# Designing a minibinder for a Myb-like domain protein

A lone tryptophan sits in a loop at the binding site of our target, a Myb-like domain-containing protein from Bacillaceae. The site also offers lysines, arginines and hydrophobic side chains to an 80-residue helical minibinder. Nothing here is measured in a lab: structures and outcomes alike are computed.

Target: MNTQKKMWSTEDEATLLELVENNLKKGKSKQDAFVTVANIINRSKAACASRYQLLRKQKVNNAVSNKTDNHNIPNIDLDKVILFLTKYESDQQLSDQNTHLKQSIKTLQKENEELSDKILQLKTSIRKNQNFLKNIVN

Starting binder: DSKALKAFKSMSEANQLKFIMPYVYDSLDPDTQEMVQMVFEEASKASPEEGAEIYEEALEALIQINPEARAIYEALKKAQ

The two are predicted to dock like this:
Amino acid sequence: MNTQKKMWSTEDEATLLELVENNLKKGKSKQDAFVTVANIINRSKAACASRYQLLRKQKVNNAVSNKTDNHNIPNIDLDKVILFLTKYESDQQLSDQNTHLKQSIKTLQKENEELSDKILQLKTSIRKNQNFLKNIVN
Amino acid sequence: DSKALKAFKSMSEANQLKFIMPYVYDSLDPDTQEMVQMVFEEASKASPEEGAEIYEEALEALIQINPEARAIYEALKKAQ
Repeated sequence: MNTQKKMWSTEDEATLLELVENNLKKGKSKQDAFVTVANIINRSKAACASRYQLLRKQKVNNAVSNKTDNHNIPNIDLDKVILFLTKYESDQQLSDQNTHLKQSIKTLQKENEELSDKILQLKTSIRKNQNFLKNIVN
Repeated sequence: DSKALKAFKSMSEANQLKFIMPYVYDSLDPDTQEMVQMVFEEASKASPEEGAEIYEEALEALIQINPEARAIYEALKKAQ
């Protein structure tokens, strides 16, 4: 809908495949090819790796069709979902507590500064009173 | 469970990928496992905006590559 979905051009995909395959033919790593392509098309190395796997597997899937059955449908284990949800909620609670603690620290720092200012004001008033008494003859 | 569905739909792509990975990682071929490792490593070092794009691309690739990952993703998305 907006800029969230980047489209790979056919040209960029061809460049990715060619450079990776050429590096592999020369005994070089796929990572070196991904770095080169990332610089050419201004994408991250990991995005290049993800796209390369997608393109490879699409080609393999087209060659090995027709053997899909119900065995490919996983059973979602409710116990594992509950464990994940519990951990996710705990992590969110910790993040909320961290934010609250940071806000509390800021509040306490402000109160500390206000008390320091009040102490200074009181010290100034005490000094003024002491000077007044000092100036009294006798 | 509708609570699990709500939690999954509200997750970033990073957290959606992390949720799916325990179910599928051992079934991925070695090249796809290597891609996943690179994704998590590079995204952890990237800025939040760059990391989000890395995770998004990886999630889209994984659900198209792996039928089990796609089935889990679609089941959680459709459970309402």

Each design mutates the current lead, the best binder so far. Mutated residues are always the binder's, and the residues they touch are the target's.

## Design 1: phenylalanine 8 to tyrosine, methionine 38 to isoleucine

Phe8 has no steady contact, while Met38, in helix 3, rests on target Gln31, Phe34, Lys45 and Ala49. Do these mutations make a weaker predicted binder?

Result: No, a stronger one, which becomes the current lead. Ile38 keeps the same partners and Tyr8 finds none. The more rigid isoleucine may suit this patch, but neither mutation is isolated.

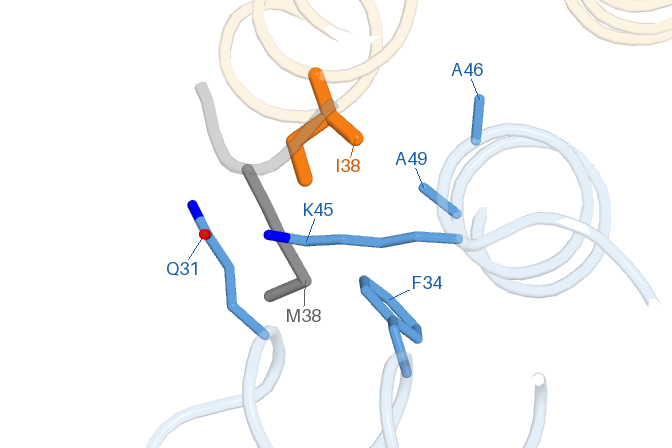
Methionine 38 to isoleucine by target Gln31, Phe34, Lys45 and Ala49, with the old side chain gray, the new orange and the target blue. Each close-up shows one of several predicted models, with close polar atoms joined by dashes; the description keeps to bonds found in a majority of the models.

## Design 2: glutamate 53 to leucine

Glu53, in helix 4, has no steady contact in this lead. Does leucine compromise predicted binding?

Result: No, it roughly matches the lead, which stays. The pose shifts and binder Gln64 hydrogen-bonds to target Gln58, but Leu53 finds no partner either.

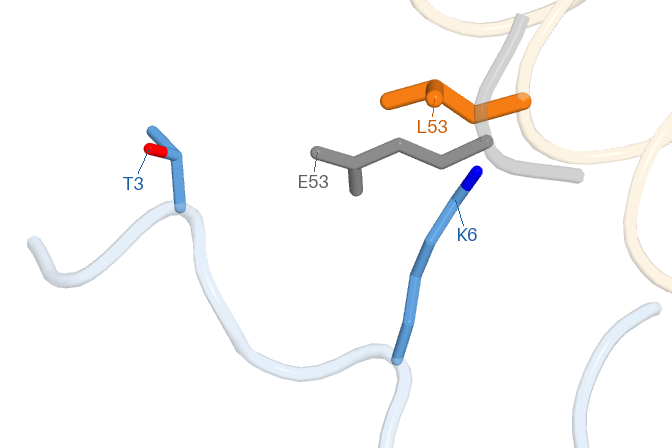
Glutamate 53 to leucine near target Thr3 and Lys6.

## Design 3: isoleucine 20 to valine, isoleucine 38 to leucine, glutamate 42 to lysine, alanine 58 to arginine

Ile20 lacks steady contacts, Ile38 fills its patch, Glu42 lies against Lys45 and Ala46, and Ala58 grazes Ser50. Is this set expected to enhance or reduce affinity?

Result: To reduce it sharply. No reliable pose emerges. Two added positive charges may clash with this basic surface.

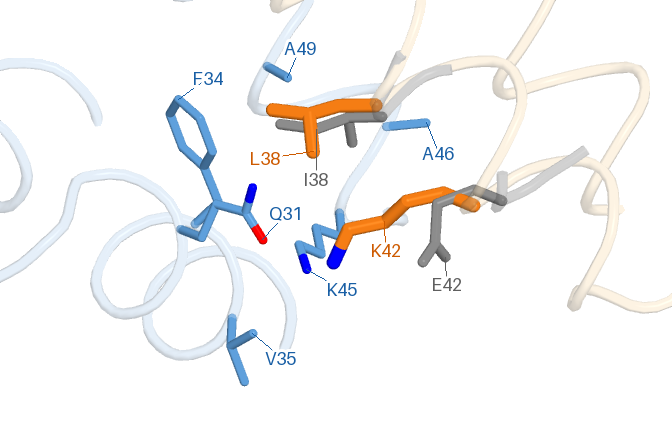
Isoleucine 38 to leucine and glutamate 42 to lysine, overlaid on the earlier pose by target Phe34, Lys45 and Ala46.

## Design 4: tyrosine 23 to glutamate, aspartate 31 to asparagine, glutamate 53 to lysine

Only Asp31 has steady contacts, forming salt bridges with Lys30 and Arg56. Is the predicted binding weaker?

Result: Yes, weaker, and the binder's placement is uncertain. Neutral asparagine cannot form those salt bridges, which may contribute.

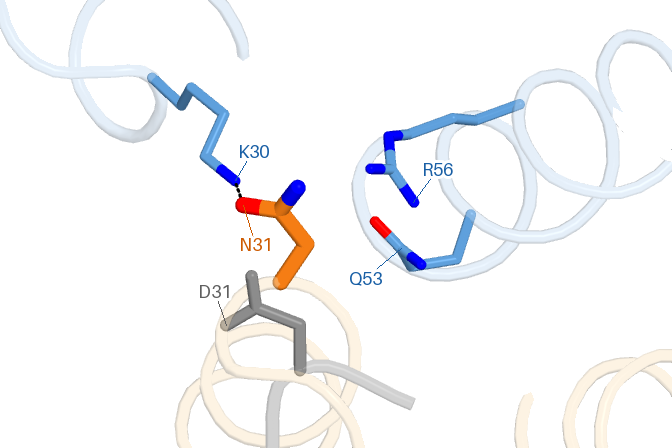
Aspartate 31 to asparagine near target Lys30, Gln53 and Arg56.

## Design 5: lysine 18 to valine, tyrosine 23 to asparagine, aspartate 31 to asparagine, isoleucine 54 to lysine

Lys18 and Tyr23 lack steady partners, Asp31 holds its salt bridges, and Ile54 touches Ala46. Does this set compromise modelled binding?

Result: Yes, severely, leaving no dependable pose. Asp31 again loses its charge, though Tyr23 also changes both times.

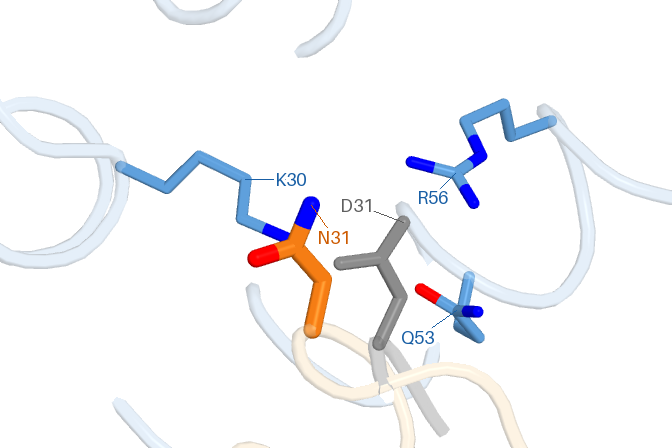
Aspartate 31 to asparagine, overlaid on the earlier pose by target Lys30 and Arg56.

## Design 6: alanine 61 to proline

Ala61, in helix 4, sits against Ser50. Is proline expected to enhance or reduce affinity?

Result: To enhance it, making this the current lead. Pro61 reaches target Leu54 and the pose shifts. Binder Tyr23, Met35 and Val39 gain target Val81, Phe34 and Ala46, respectively, while some contacts go, including binder Glu57's hydrogen bond to Trp8. Proline usually disrupts helices, but here it may reseat the binder favorably.

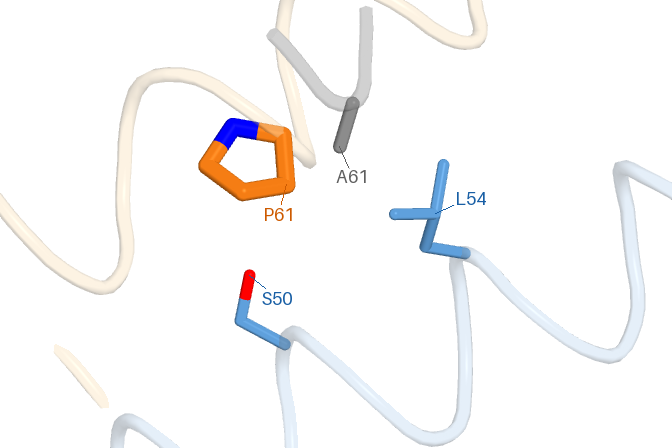
Alanine 61 to proline beside target Ser50 and Leu54.

## Design 7: methionine 35 to tyrosine, glutamate 42 to serine, isoleucine 54 to asparagine, leucine 76 to valine

Met35 lies on Phe34, Ala49 and Gln53, and Glu42 hydrogen-bonds to the backbone of Lys45 and Ala46. Ile54 brushes Ser44 and Ala46, and Leu76 meets Leu78 and Val81. Is this a weaker predicted binder?

Result: Yes, much weaker, with no convincing pose. Tyrosine may fit poorly, and serine may be too short to reach the target backbone.

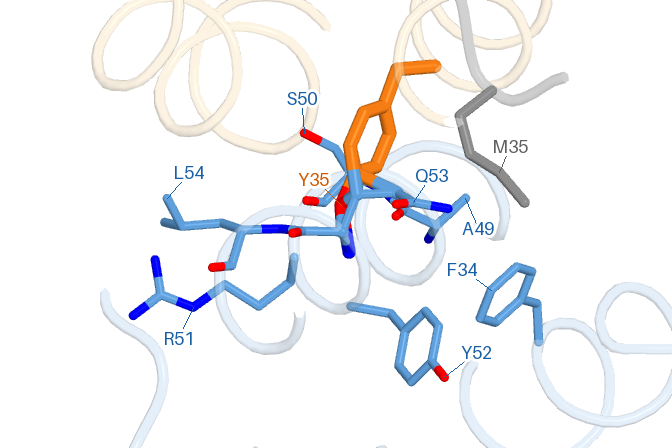
Methionine 35 to tyrosine near target Phe34, Ala49 and Gln53.

## Design 8: alanine 4 to glutamine, glutamate 42 to leucine, glutamate 57 to histidine

Ala4 touches Thr86, Glu42 holds the target backbone, and Glu57 pairs with Arg43 while touching Lys5 and Ala47. Do these mutations compromise predicted binding?

Result: Yes, badly. The complex is too uncertain to read, but losing two carboxylates beside positive residues is a plausible cause.

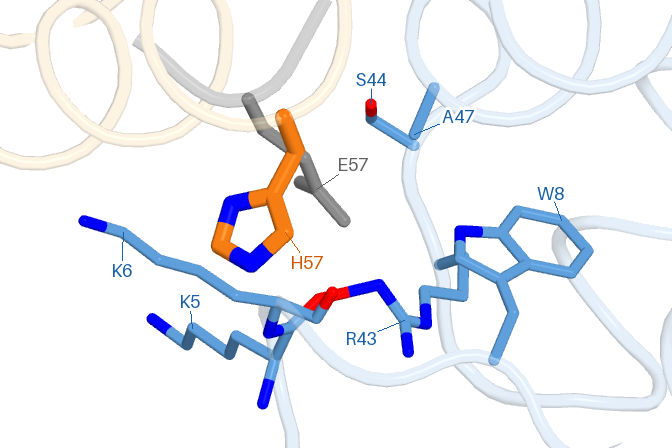
Glutamate 57 to histidine, overlaid on the earlier pose by target Lys5, Trp8 and Arg43.

## Design 9: glutamate 34 to phenylalanine, glutamate 57 to arginine, alanine 58 to serine

Glu34 grazes Lys30, Glu57 pairs with Arg43, and Ala58 touches Ala46 while its backbone bonds to Ser50. Should we expect higher or lower affinity?

Result: Lower. The new phenylalanine settles on target Lys30, Gln31 and Phe34, and Ser58 keeps the backbone bond. However, Arg57 loses the salt bridge and approaches target Lys6, so repulsion may outweigh the added packing.

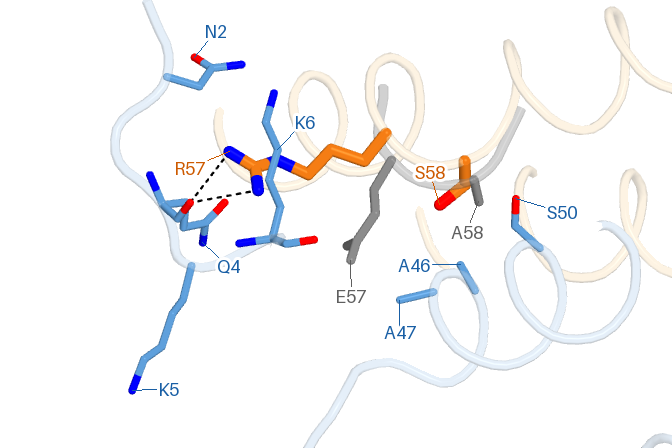
Glutamate 57 to arginine and alanine 58 to serine near target Lys6, Ala46 and Ser50.

## Design 10: isoleucine 72 to leucine

Ile72, in helix 5, nestles against Ile76 and Val81. Does leucine weaken predicted binding?

Result: Yes, greatly, and no trustworthy pose remains. The contacts do not explain why so conservative a mutation costs so much in this lead.

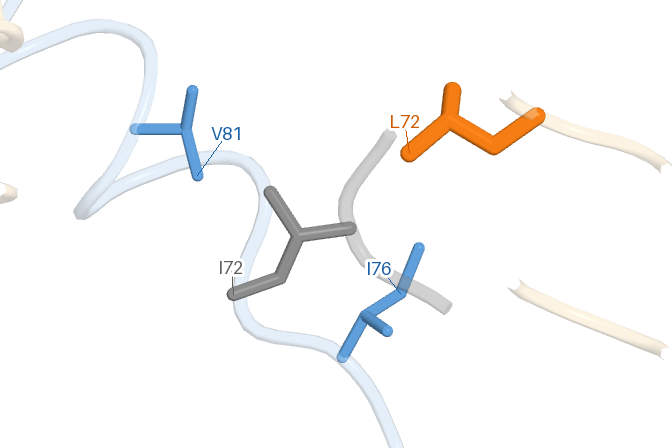
Isoleucine 72 to leucine, overlaid on the earlier pose by target Ile76 and Val81.

## Design 11: methionine 35 to tyrosine, glutamate 53 to lysine, isoleucine 72 to valine

Met35 covers Phe34, Ala49 and Gln53, Glu53 now pairs with Lys5, and Ile72 meets Ile76 and Val81. Is modelled binding compromised?

Result: Yes, heavily, with the pose unresolved. Charge reversal beside target Lys5 could contribute, as could either packing change.

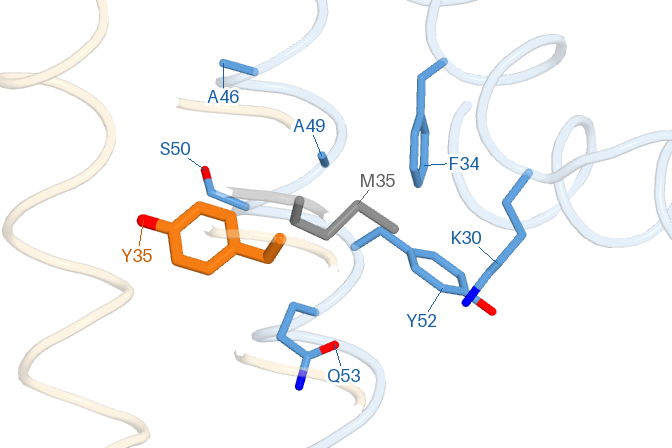
Methionine 35 to tyrosine among target Phe34, Ala49 and Gln53.

## Design 12: glutamate 42 to glutamine, glutamate 53 to aspartate, glutamate 57 to proline, alanine 71 to threonine

The glutamates engage the target backbone, Lys5 and Arg43, respectively, and Ala71 skims Ile73 and Pro74. Is this set expected to enhance or reduce affinity?

Result: To reduce it greatly. The binder finds no secure position, perhaps because two charges vanish and proline distorts helix 4.

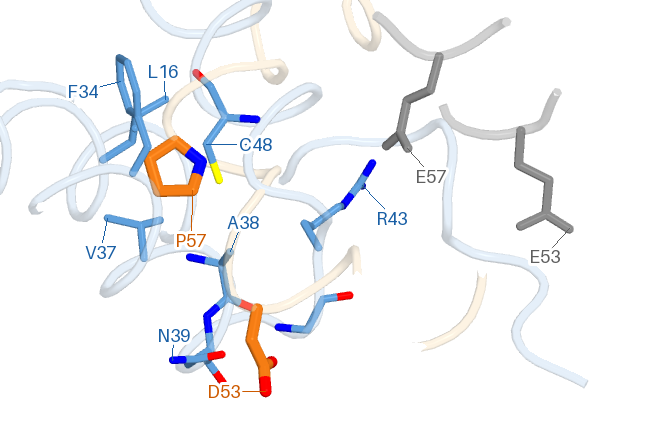
Glutamate 57 to proline and glutamate 53 to aspartate, overlaid on the earlier pose with target Phe34, Asn42 and Arg43.

## Design 13: aspartate 1 to serine, serine 2 to asparagine, alanine 7 to glycine

At the binder's N-terminus, Asp1 grazes Ile82 and the other two lack steady contacts. Is the predicted binding weaker?

Result: No, stronger, and this becomes the current lead. None of the new residues holds the target. Binder Glu53 and Glu57 gain salt bridges with target Lys6, so the benefit may be indirect.

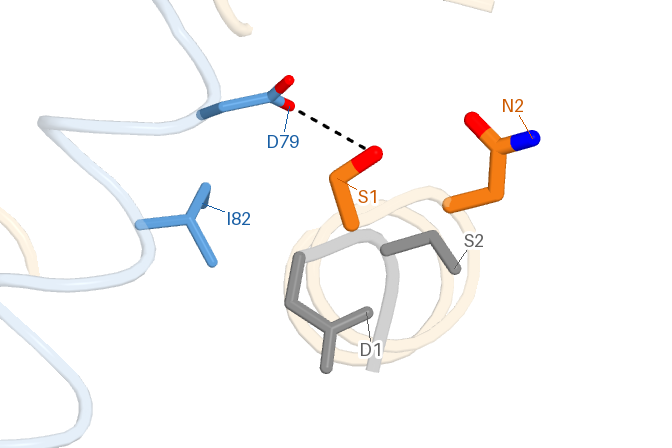
Aspartate 1 to serine and serine 2 to asparagine near target Asp79 and Ile82.

## Design 14: serine 1 to methionine, glutamate 42 to arginine, glutamate 56 to serine

Ser1 is free, Glu42 touches Lys45 and bonds to the Ala46 backbone, and Glu56 brushes Lys5. Do these mutations compromise predicted binding?

Result: Yes, severely, without a credible pose. Arginine cannot accept a backbone hydrogen bond as glutamate does, and may repel target Lys45.

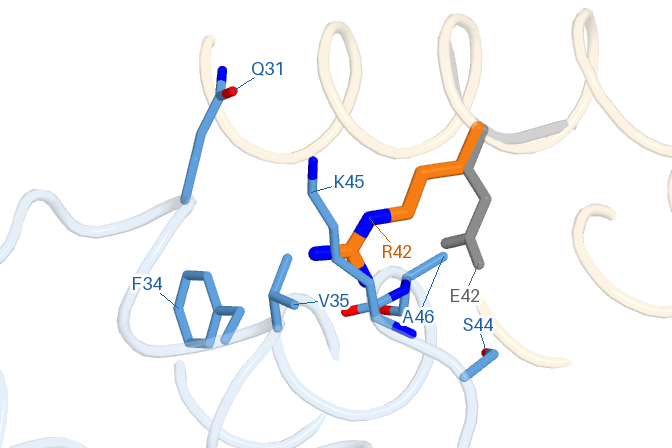
Glutamate 42 to arginine, overlaid on the earlier pose by target Lys45 and Ala46.

## Design 15: methionine 35 to glycine, proline 61 to glutamate, isoleucine 72 to phenylalanine, leucine 76 to valine

Met35 spans Lys30, Phe34, Ala49 and Gln53, while the others touch Leu54, Ile76 and Val81, respectively. Should we expect higher or lower affinity?

Result: Far lower, with no clear pose. Four packing residues change together, probably spoiling the fit.

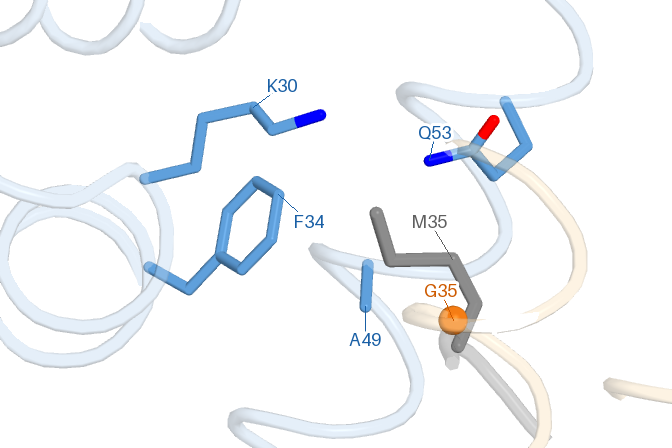
Methionine 35 to glycine near target Lys30, Phe34, Ala49 and Gln53.

## Design 16: serine 1 to methionine, tyrosine 23 to leucine, isoleucine 38 to glycine

Ser1 is free, Tyr23 lies on Val81 and Phe84, and Ile38 occupies the patch around Phe34. Is this a weaker predicted binder?

Result: Yes, far weaker. Leu23 keeps only Phe84, and Met1 and Gly38 have no steady partners. The pose shifts, and despite some new contacts, both salt bridges to target Lys30 break. Emptying the patch probably unsettles helix 3.

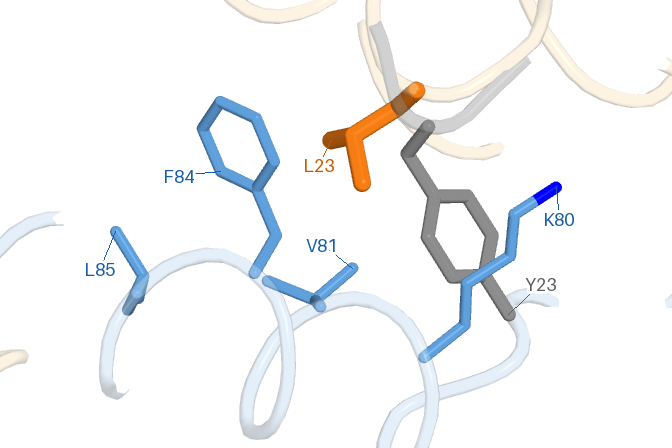
Tyrosine 23 to leucine by target Val81 and Phe84.

## Design 17: proline 22 to valine, alanine 75 to methionine

Pro22, in helix 2, touches Tyr88, and Ala75, in helix 5, just reaches Ile76 and Leu78. Is modelled binding compromised?

Result: No, it about matches the lead, which stays. Val22 adds Phe84, and Met75 covers Ile76, Leu78 and Val81. Losses elsewhere, including binder Glu57's salt bridge to Lys6, may offset these gains.

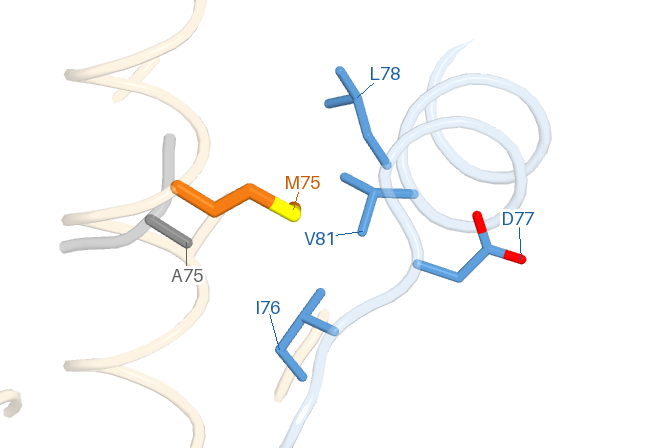
Alanine 75 to methionine by target Ile76, Leu78 and Val81.

## Design 18: asparagine 15 to glycine, proline 22 to valine, isoleucine 72 to leucine, alanine 75 to methionine

Asn15 lacks steady contacts, Pro22 touches Tyr88, Ile72 meets Ile76, and Ala75 grazes Ile76 and Leu78. Is this set expected to enhance or reduce affinity?

Result: To enhance it, giving a new lead. Val22 covers Phe84 and Tyr88, Leu72 moves to Val81, and Met75 lies on Ile76 and Leu78. Binder Leu5, Tyr8 and Met11 gain contacts, although helix 3 loses a few.

Relative to design 17, the gain requires Gly15, which has no steady contact, or Leu72, or both. Leu72 fared badly alone in an earlier lead, so its effect appears to depend on context.

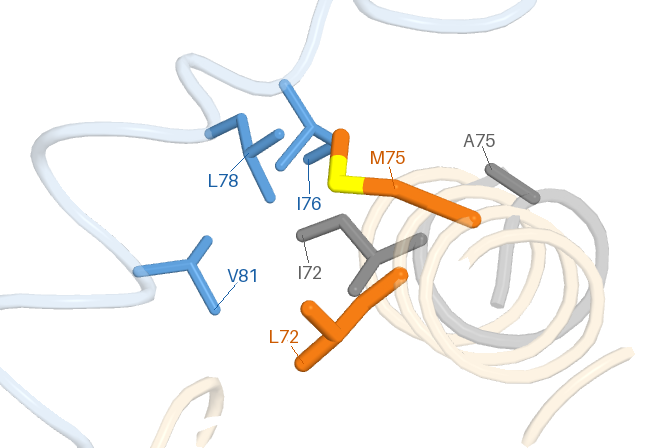
Alanine 75 to methionine and isoleucine 72 to leucine by target Ile76, Leu78 and Val81.

## The final binder

Design 18 is the overall best and also carries the mutations of designs 1, 6 and 13. Its interface is confidently modelled, and its predicted binding is far better than the starting binder's.

Final sequence: SNKALKGYKSMSEAGQLKFIMVYVYDSLDPDTQEMVQIVFEEASKASPEEGAEIYEEALEPLIQINPEARALYEMLKKAQ

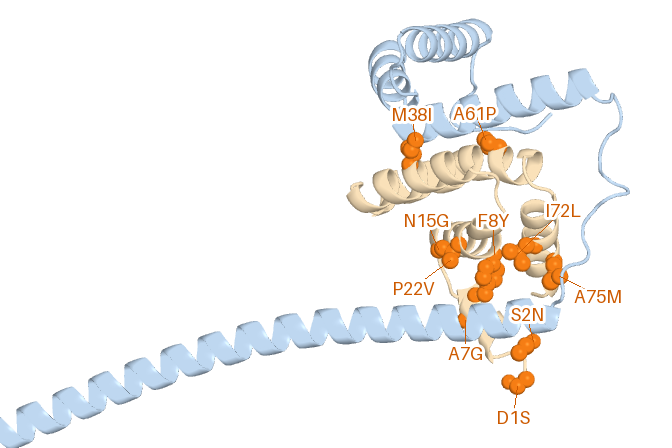
The final complex, target pale blue and binder pale orange, with side chains that differ from the start as orange spheres.

## What this target wants

The predictions favor acidic binder residues facing the target's positive charges: Asp29 at Lys57, Asp31 at Lys30 and Arg56, Glu57 at Arg43 and Trp8, and Glu42 beside Lys45.

They also favor hydrophobic packing in two regions. Binder Met35, Ile38, Pro61 and Ile65 cover the target surface around Phe34, Ala49 and Leu54. Binder Phe19, Val22, Tyr23, Leu72 and Met75 cover the stretch from target Ile76 to Tyr88, though extra contacts there do not guarantee a gain.

The predictions argue against removing the charge at binder positions 31, 42 or 57, placing tyrosine at 35, or using glycine at 35 or 38. These warnings come from combined mutations, so each one's individual cost remains uncertain.